The starting design is a 90-residue minibinder whose β-strands lie against the copper chaperone PCu(A)C from Piscirickettsiaceae.

Target sequence: MRLNALHKLTLAAAVALSATTLPVQANDADQITVDAPYVREVPPGAMATGSFMVFHNRSDQTISLVKAGSEVANRVELHTHIHDNGIMKMREIEKIDIPAHGTTELKPGGLHIMLIDMPRIMQAGEDVTLTLQFSDGSKKTVTAPVQSMRGGHSGHKNMKHSMH

Starting binder sequence: MAKFGLIKAMNVDKKEILELIFEAAEVLFGELDDEEEEFFERAFEKLDIDPDDGDDYSFVEAPFNFDGNEILLAVFQDPKGELQIWLEKD

Predicted starting complex, target first:
């Protein structure tokens, strides 16, 4: 029965190859990279602030951000802007989609995370911890520094009289 | 923090919102002259705010150029009738 021994060896090799190809499934959070997270600095007593970041999805499937949270806010919502005649109105949405092999940017005037009802003052240079929950229920924690909404485009000049 | 003018109010009408925008601007820029008031009046008109429109949170914002500064004018309302106006300059 030497053919049976050869078949058993072939099956064992196939099983070993199958075992080496069955790693732990990566969850949605593991497929998402979060780049440049920050929280907008707002004055004390402000009702809400935004958080912004860039999502990168390395998977073959659309992944959605479905929930966010933070200890600094009693309420956290996912928002978009509706543009109408040069004004921007914010609207809560149920999810933010990140396309397969794609990128989704959360930015001022666009998609963002809204932190609402913040019991303490947030100052520039402080860090905010955000918990992000994705479509499969998996979670990722990010650290987002508080910074000025316009910080990347600060004017150095004392400009005058340009009203209209 | 010095980059913000923030004013809060409860249950205000549309004319009161404009007055609060002047107050927020005065926090950030000091006393406004007639031309500066006209600028913020036009900015407010562009926002097209209806204080009775929200049954939930209402957040409206737009960027403007004021005296060589890029500014953000925002009007936020909550379902309890609190209104916040804030100006941010870079």
């Amino acid at each position: 029965m030497r053919l049976n021994a050869l078949h058993k060896l072939t099956l064992a090799a196939a099983v070993a190859l199958s075992a080496t190809t069955l790693p732990v499934q990566a969850n949605d959070a593991d497929q998402i990279t979060v780049d440049a997270p920050y929280v907008r600095e707002v004055p004390p007593g402000a009702m809400a602030t935004g958080s912004f970041m860039v999502f990168h999805n390395r998977s073959d499937q659309t992944i959605s951000l479905v929930k966010a949270g933070s200890e600094v806010a009693n309420r956290v919502e996912l928002h978009t802007h509706i543009h109408d005649n040069g004004i921007m109105k914010m609207r809560e949405i149920e999810k933010i989609d990140i396309p397969a092999h794609g990128t989704t940017e959360l930015k001022p005037g666009g998609l963002h995370i809204m932190l609402i009802d913040m019991p303490r003052i947030m100052q520039a240079g402080e860090d905010v911890t955000l918990t992000l929950q994705f479509s499969d229920g998996s979670k990722k924690t990010v650290t987002a520094p508080v910074q000025s909404m316009r910080g990347g485009h600060s004017g150095h000049k004392n400009m005058k009289h340009s009203m209209h | 923090m010095a980059k913000f003018g923030l004013i809060k109010a409860m249950n205000v009408d549309k004319k009161e919102i404009l007055e609060l925008i002047f107050e927020a601007a005065e926090v950030l820029f000091g006393e406004l002259d007639d031309e500066e008031e006209e600028f913020f009046e036009r900015a407010f008109e562009k926002l097209d705010i209806d204080p009775d429109d929200g049954d939930d949170y209402s957040f409206v914002e737009a960027p403007f150029n004021f005296d060589g500064n890029e500014i953000l004018l925002a009007v936020f309302q909550d379902p309890k009738g609190e209104l916040q106006i804030w100006l941010e300059k870079d």

All structures and effects on binding described here are computed, not measured. Binder Phe4 and Leu6 rest along the target loop from Glu41 to Ala46, while binder Phe76, Asp78, Glu82 and Gln84 gather around target Met47. In the binder's second strand, Phe59 and Glu61 pair through their backbones with target Met90 and Met88. Each mutant is made from the current lead, the best design up to that point.

Introducing Leu6→Ala/Phe66→Trp is predicted to lower binding. Leu6, in the first strand, covers target Pro43, Gly45 and Ala46, whereas Phe66 has no stable contact. Alanine may be too short to cover this loop, but the mutant cannot be placed reliably and either mutation could be responsible.

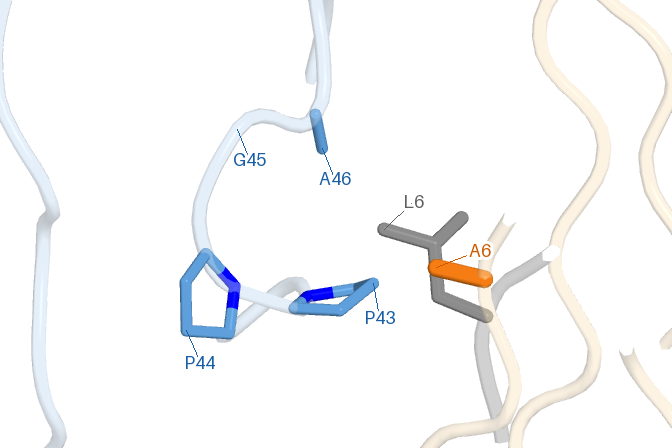
Leu6→Ala beside target Pro43 to Ala46, with the old side chain gray, the new one orange and target residues blue. Only one of the repeated predictions is pictured each time, with dashes for its possible hydrogen bonds; the text follows the consensus of the predictions, so the two can differ.

With Asp48→Lys/Tyr57→Trp/Gln84→Asp, predicted binding improves greatly. Tyr57, in the second strand, lies against target Arg75 and Ile116. In a shifted pose, tryptophan reaches target Met47, His79, Met90, Met114 and Ile116 and takes over the backbone hydrogen bond to Met90 from binder Phe59. Its broad indole plausibly suits this methionine-rich surface, although its contribution is not isolated. Asp84 keeps a hydrogen bond to the target backbone at Met47 but not Gly45, and Lys48 grazes target Ile87. All three mutations are carried forward.

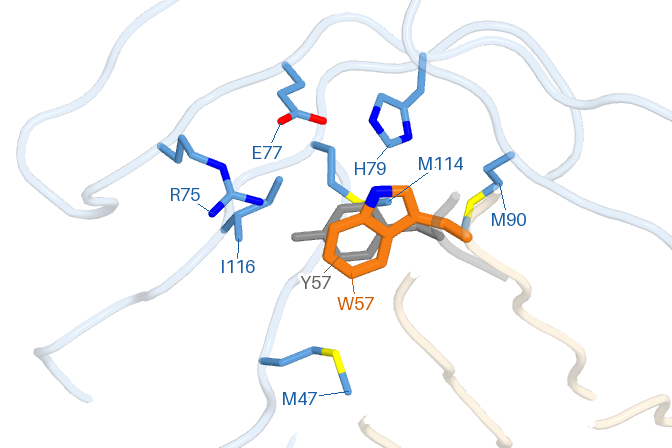
Tyr57→Trp among target Met47, His79, Met90, Met114 and Ile116, with the old binder laid onto the new pose.

The Asp34→Glu/Lys46→Glu mutant's modelled binding falls far below that of the current lead. Both positions are in the second helix, and their only contact, a light touch of Lys46 on target Met163, disappears. The pose moves and binder Phe59 leaves target Arg40, but these changes hardly explain so large a loss.

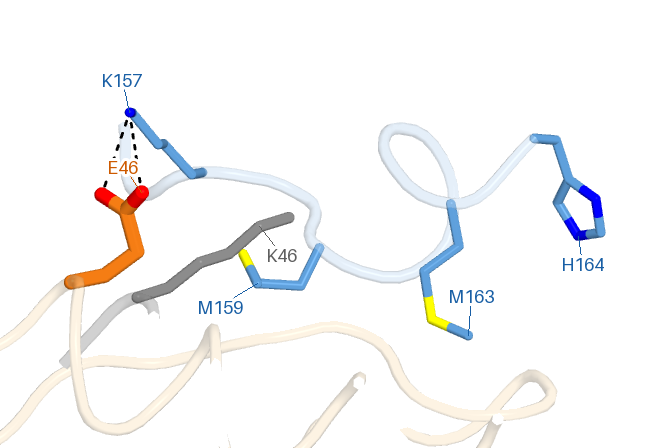
Lys46→Glu with target Lys157, Met159, Met163 and His164.

The binder with Ser58→Thr/Glu82→Tyr is expected to underperform the current lead by a wide margin. Threonine, like serine, only skims target Met88 to Met90, now also grazing Ile87, and tyrosine replaces glutamate against target Met47. The cost may be indirect, since the binder shifts and its Lys3 loses a salt bridge to target Glu41.

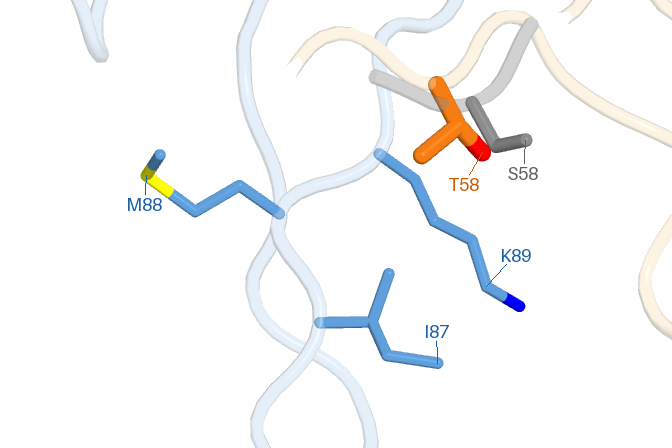
Ser58→Thr beside target Ile87, Met88 and Lys89.

With the current lead as the baseline, Phe4→Leu/Asp56→Met sharply lowers computed affinity. In the lead, Phe4 covers target Glu41, Val42 and Pro43, and loop residue Asp56 lies against target Lys89 and forms a salt bridge with Arg91. No dependable pose emerges for the mutant, so the loss of the ring or of the charge is only a possible cause.

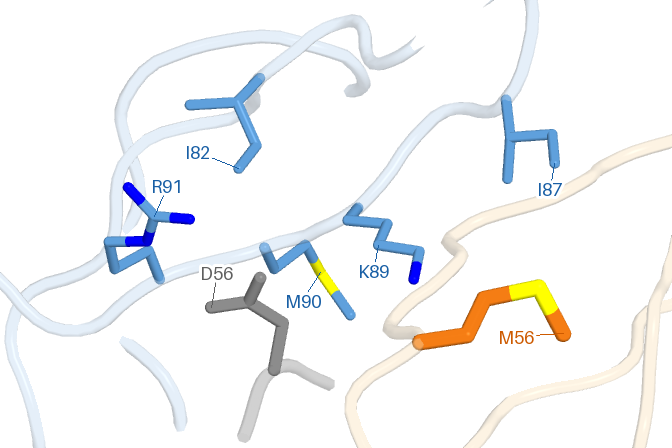
Asp56→Met near target Lys89 and Arg91, with the mutant laid onto the earlier design's pose.

Introduced into the binder, Phe4→Asn/Ser58→Met compromises predicted affinity. The small, polar asparagine retains target Pro43 but gives up Glu41 and Val42, while methionine at position 58 brushes the same residues as serine. Reduced coverage of the target loop seems the likelier explanation.

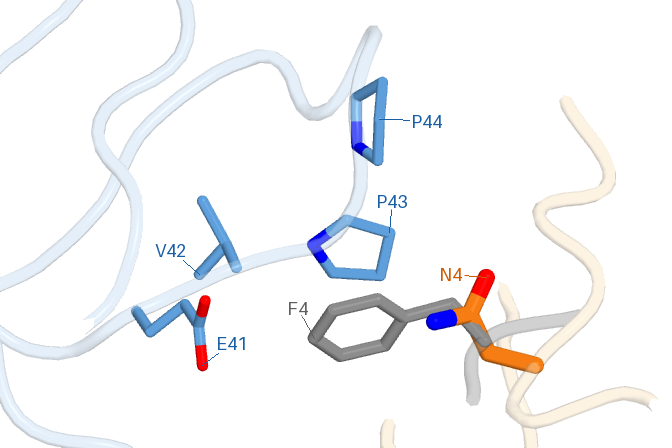
Phe4→Asn beside target Glu41 to Pro44.

Introducing Lys8→Glu/Leu72→Phe/Glu82→Ile is predicted to weaken binding severely. In the lead, these strand residues all touch the target: Lys8 hydrogen-bonds to the Gly45 backbone, Leu72 meets Arg150, and Glu82 meets Met47. Glutamate cannot replace lysine as a hydrogen-bond donor, which may matter, but the mutant's placement is too uncertain to tell.

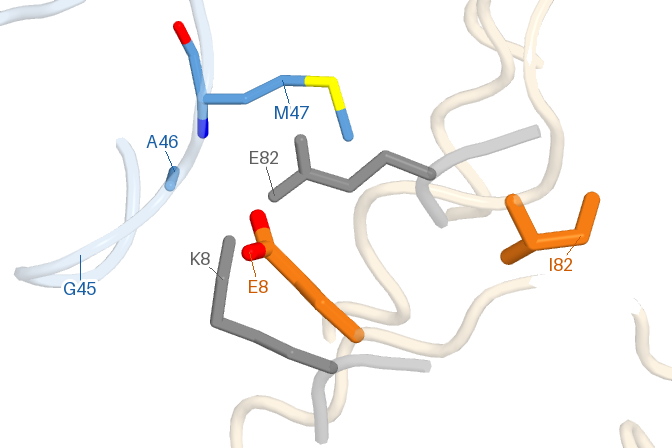
Lys8→Glu/Glu82→Ile near target Gly45, Ala46 and Met47, with the mutant laid onto the earlier design's pose.

With Leu6→Phe/Phe76→Tyr, modelled binding holds about steady. Phe6 adds target Ala46 to leucine's contacts. In the third strand, Tyr76 gains a hydrogen bond to target Arg40 and keeps Met90, but releases Met47, Ala48 and Met114. Gains and losses may cancel in the shifted pose, and neither mutation is retained.

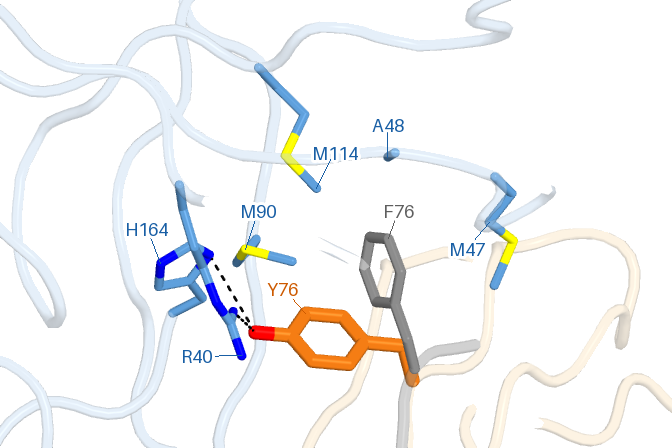
Phe76→Tyr among target Arg40, Met47, Ala48, Met90 and Met114.

The Glu70→Phe/Glu88→Asn mutant's predicted binding trails the current lead badly. Glu70 forms a salt bridge with target Arg150, and Glu88 lies against that arginine while hydrogen-bonding to target Ser148. Their replacements touch target His153 and Met149, respectively. Losing both acids, along with a shift that parts binder Trp57 from target Met47, apparently outweighs both the relief of repulsion from target Glu41 and a new bridge from binder Asp90 to Arg150.

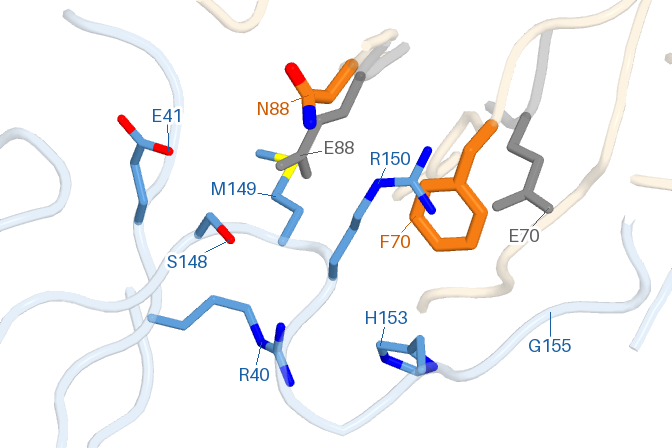
Glu70→Phe/Glu88→Asn with target Glu41, Ser148, Met149, Arg150 and His153.

The binder with Met1→Asn/Asp56→Asn is computed to bind far more weakly than the current lead. Position 1 makes no lasting contact in either form. Asn56 is about the size of aspartate but neutral, and it loses target Lys89 and Arg91, while neighbouring Trp57 loses its backbone bond to target Met90. Both mutants lacking Asp56 fare poorly, suggesting that its charge anchors this loop, though neither changes it alone.

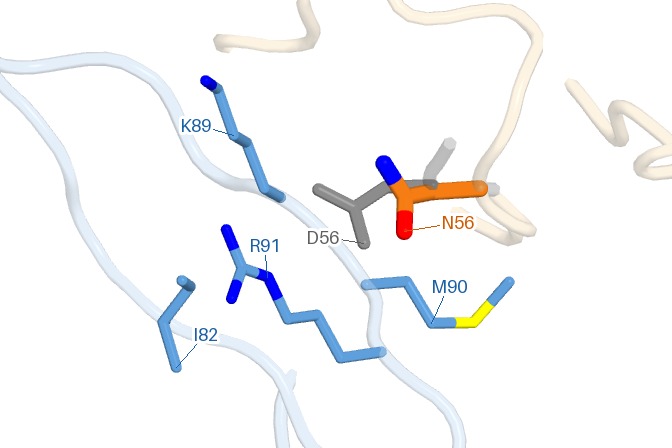
Asp56→Asn near target Ile82, Lys89, Met90 and Arg91.

Relative to the current lead, Phe4→Leu/Ala62→Val greatly reduces expected affinity. Position 62 stays off the interface, and Leu4 fails to hold any of phenylalanine's contacts with target Glu41, Val42 and Pro43. Hydrophobicity alone seems insufficient here, perhaps because a flat aromatic face fits better against proline.

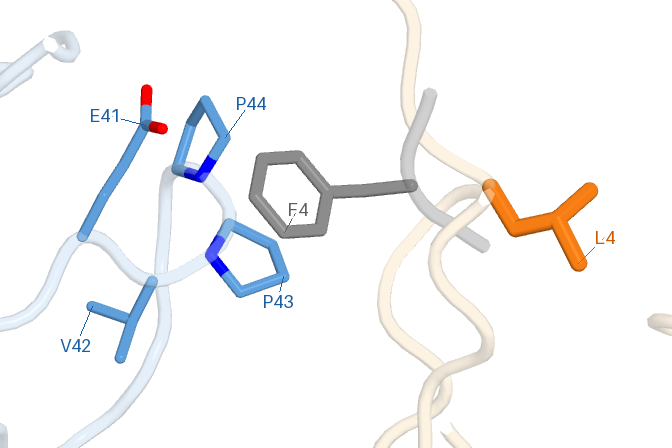
Phe4→Leu beside target Glu41 to Pro44.

Introduced into the binder, Phe4→Trp/Phe76→Ile improves predicted affinity. Trp4 preserves the contacts with target Glu41, Val42 and Pro43 using a larger ring, consistent with an aromatic preference. Ile76 only grazes the target methionines that phenylalanine pressed against, while binder Trp57 gains target Ala48 and binder Asp90 bridges to target Arg150. The credit cannot be divided, and both mutations enter the current lead.

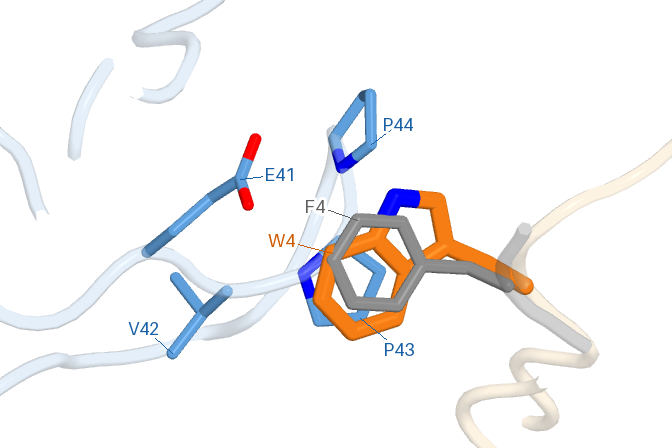
Phe4→Trp beside target Glu41 to Pro44.

Introducing Leu83→Met/Asp84→Met into the fourth strand is expected to lower binding substantially. Position 83 remains at the fringe of target Met47. Met84 spreads over target Gly45 to Met47, but its side chain cannot keep aspartate's hydrogen bond to the backbone, and binder Leu6 and Lys8 lose target Gly45 as the pose moves. This exposed backbone may need a polar partner more than extra nonpolar contact.

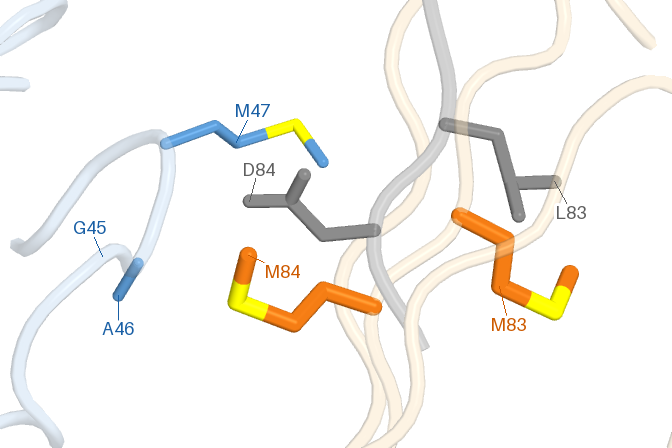
Leu83→Met/Asp84→Met beside target Gly45, Ala46 and Met47.

With Asp53→Ile/Phe59→Trp, computed binding improves over the current lead. Phe59 touches target Met90 and pairs with the backbone of Met88. Tryptophan gives up that bond but spans target Arg40, Val42, Ala48, Thr49, Met90, Met114, Met163 and His164. Filling this largely nonpolar site probably drives the gain, although Ile53, which removes a loop charge and brushes target Lys89, may contribute. Both mutations are kept.

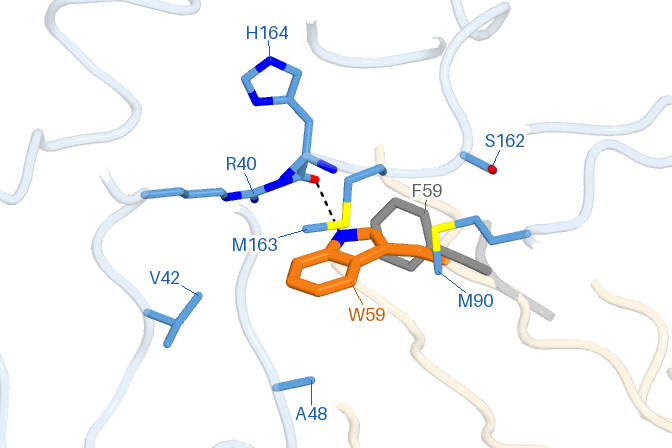
Phe59→Trp among target Arg40, Val42, Ala48, Met90, Met163 and His164.

The Ile76→Gly/Leu83→Trp mutant's modelled binding falls well short of the current lead's, a large loss. Ile76, which now rests against target Met47, becomes a glycine that scarcely reaches it, and Trp83 adds no contact. Binder Trp59 also loses target Arg40 and Val42, and binder Glu82 loses Met47. Glycine may loosen the sheet that supports these residues.

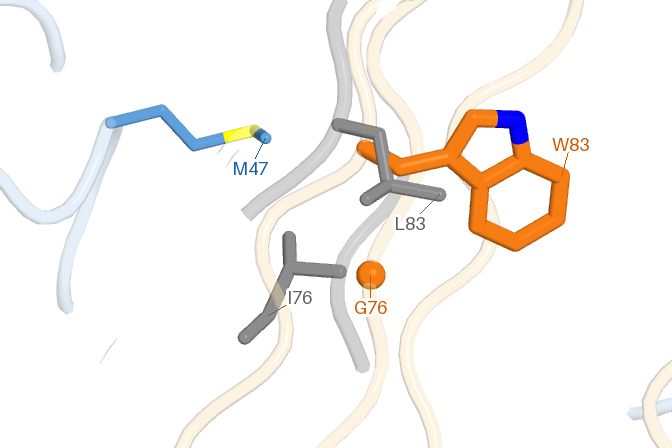
Ile76→Gly/Leu83→Trp with target Met47.

The best design overall is therefore Phe4→Trp/Asp48→Lys/Asp53→Ile/Tyr57→Trp/Phe59→Trp/Phe76→Ile/Gln84→Asp. Its interface is modelled with confidence, and its predicted binding far exceeds that of the starting design.

Final binder sequence: MAKWGLIKAMNVDKKEILELIFEAAEVLFGELDDEEEEFFERAFEKLKIDPDIGDDWSWVEAPFNFDGNEILLAVIQDPKGELDIWLEKD

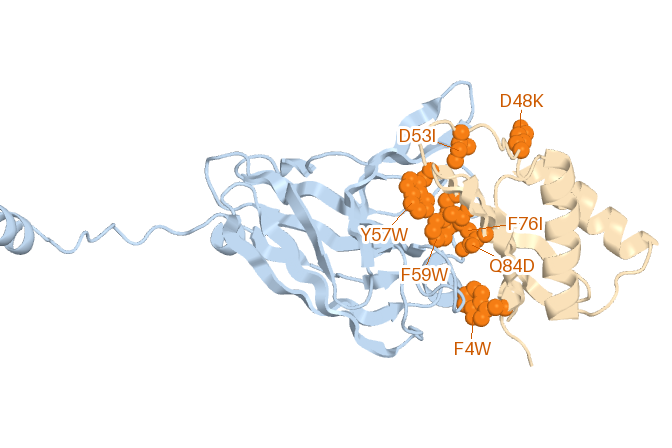
The whole final complex, with the target pale blue, the binder pale orange and side chains that differ from the start as orange spheres.

The predictions favor large aromatic side chains at three binder positions: Trp57 and Trp59 on the surface around target Met90 and Met114, and Trp4 over target Glu41 to Pro43. Around these they favor polar anchors, with binder Asp56 paired to target Arg91, Lys8 and Asp84 bonded to the target backbone at Gly45 and Met47, and acidic residues near target Arg150. Binder position 76 accommodates isoleucine or an aromatic ring. Because the mutations come in groups, the cautions are inferences, but the predictions argue against a smaller, nonaromatic residue at position 4, a neutral one at 56, a nonpolar one at 84 and glycine at 76.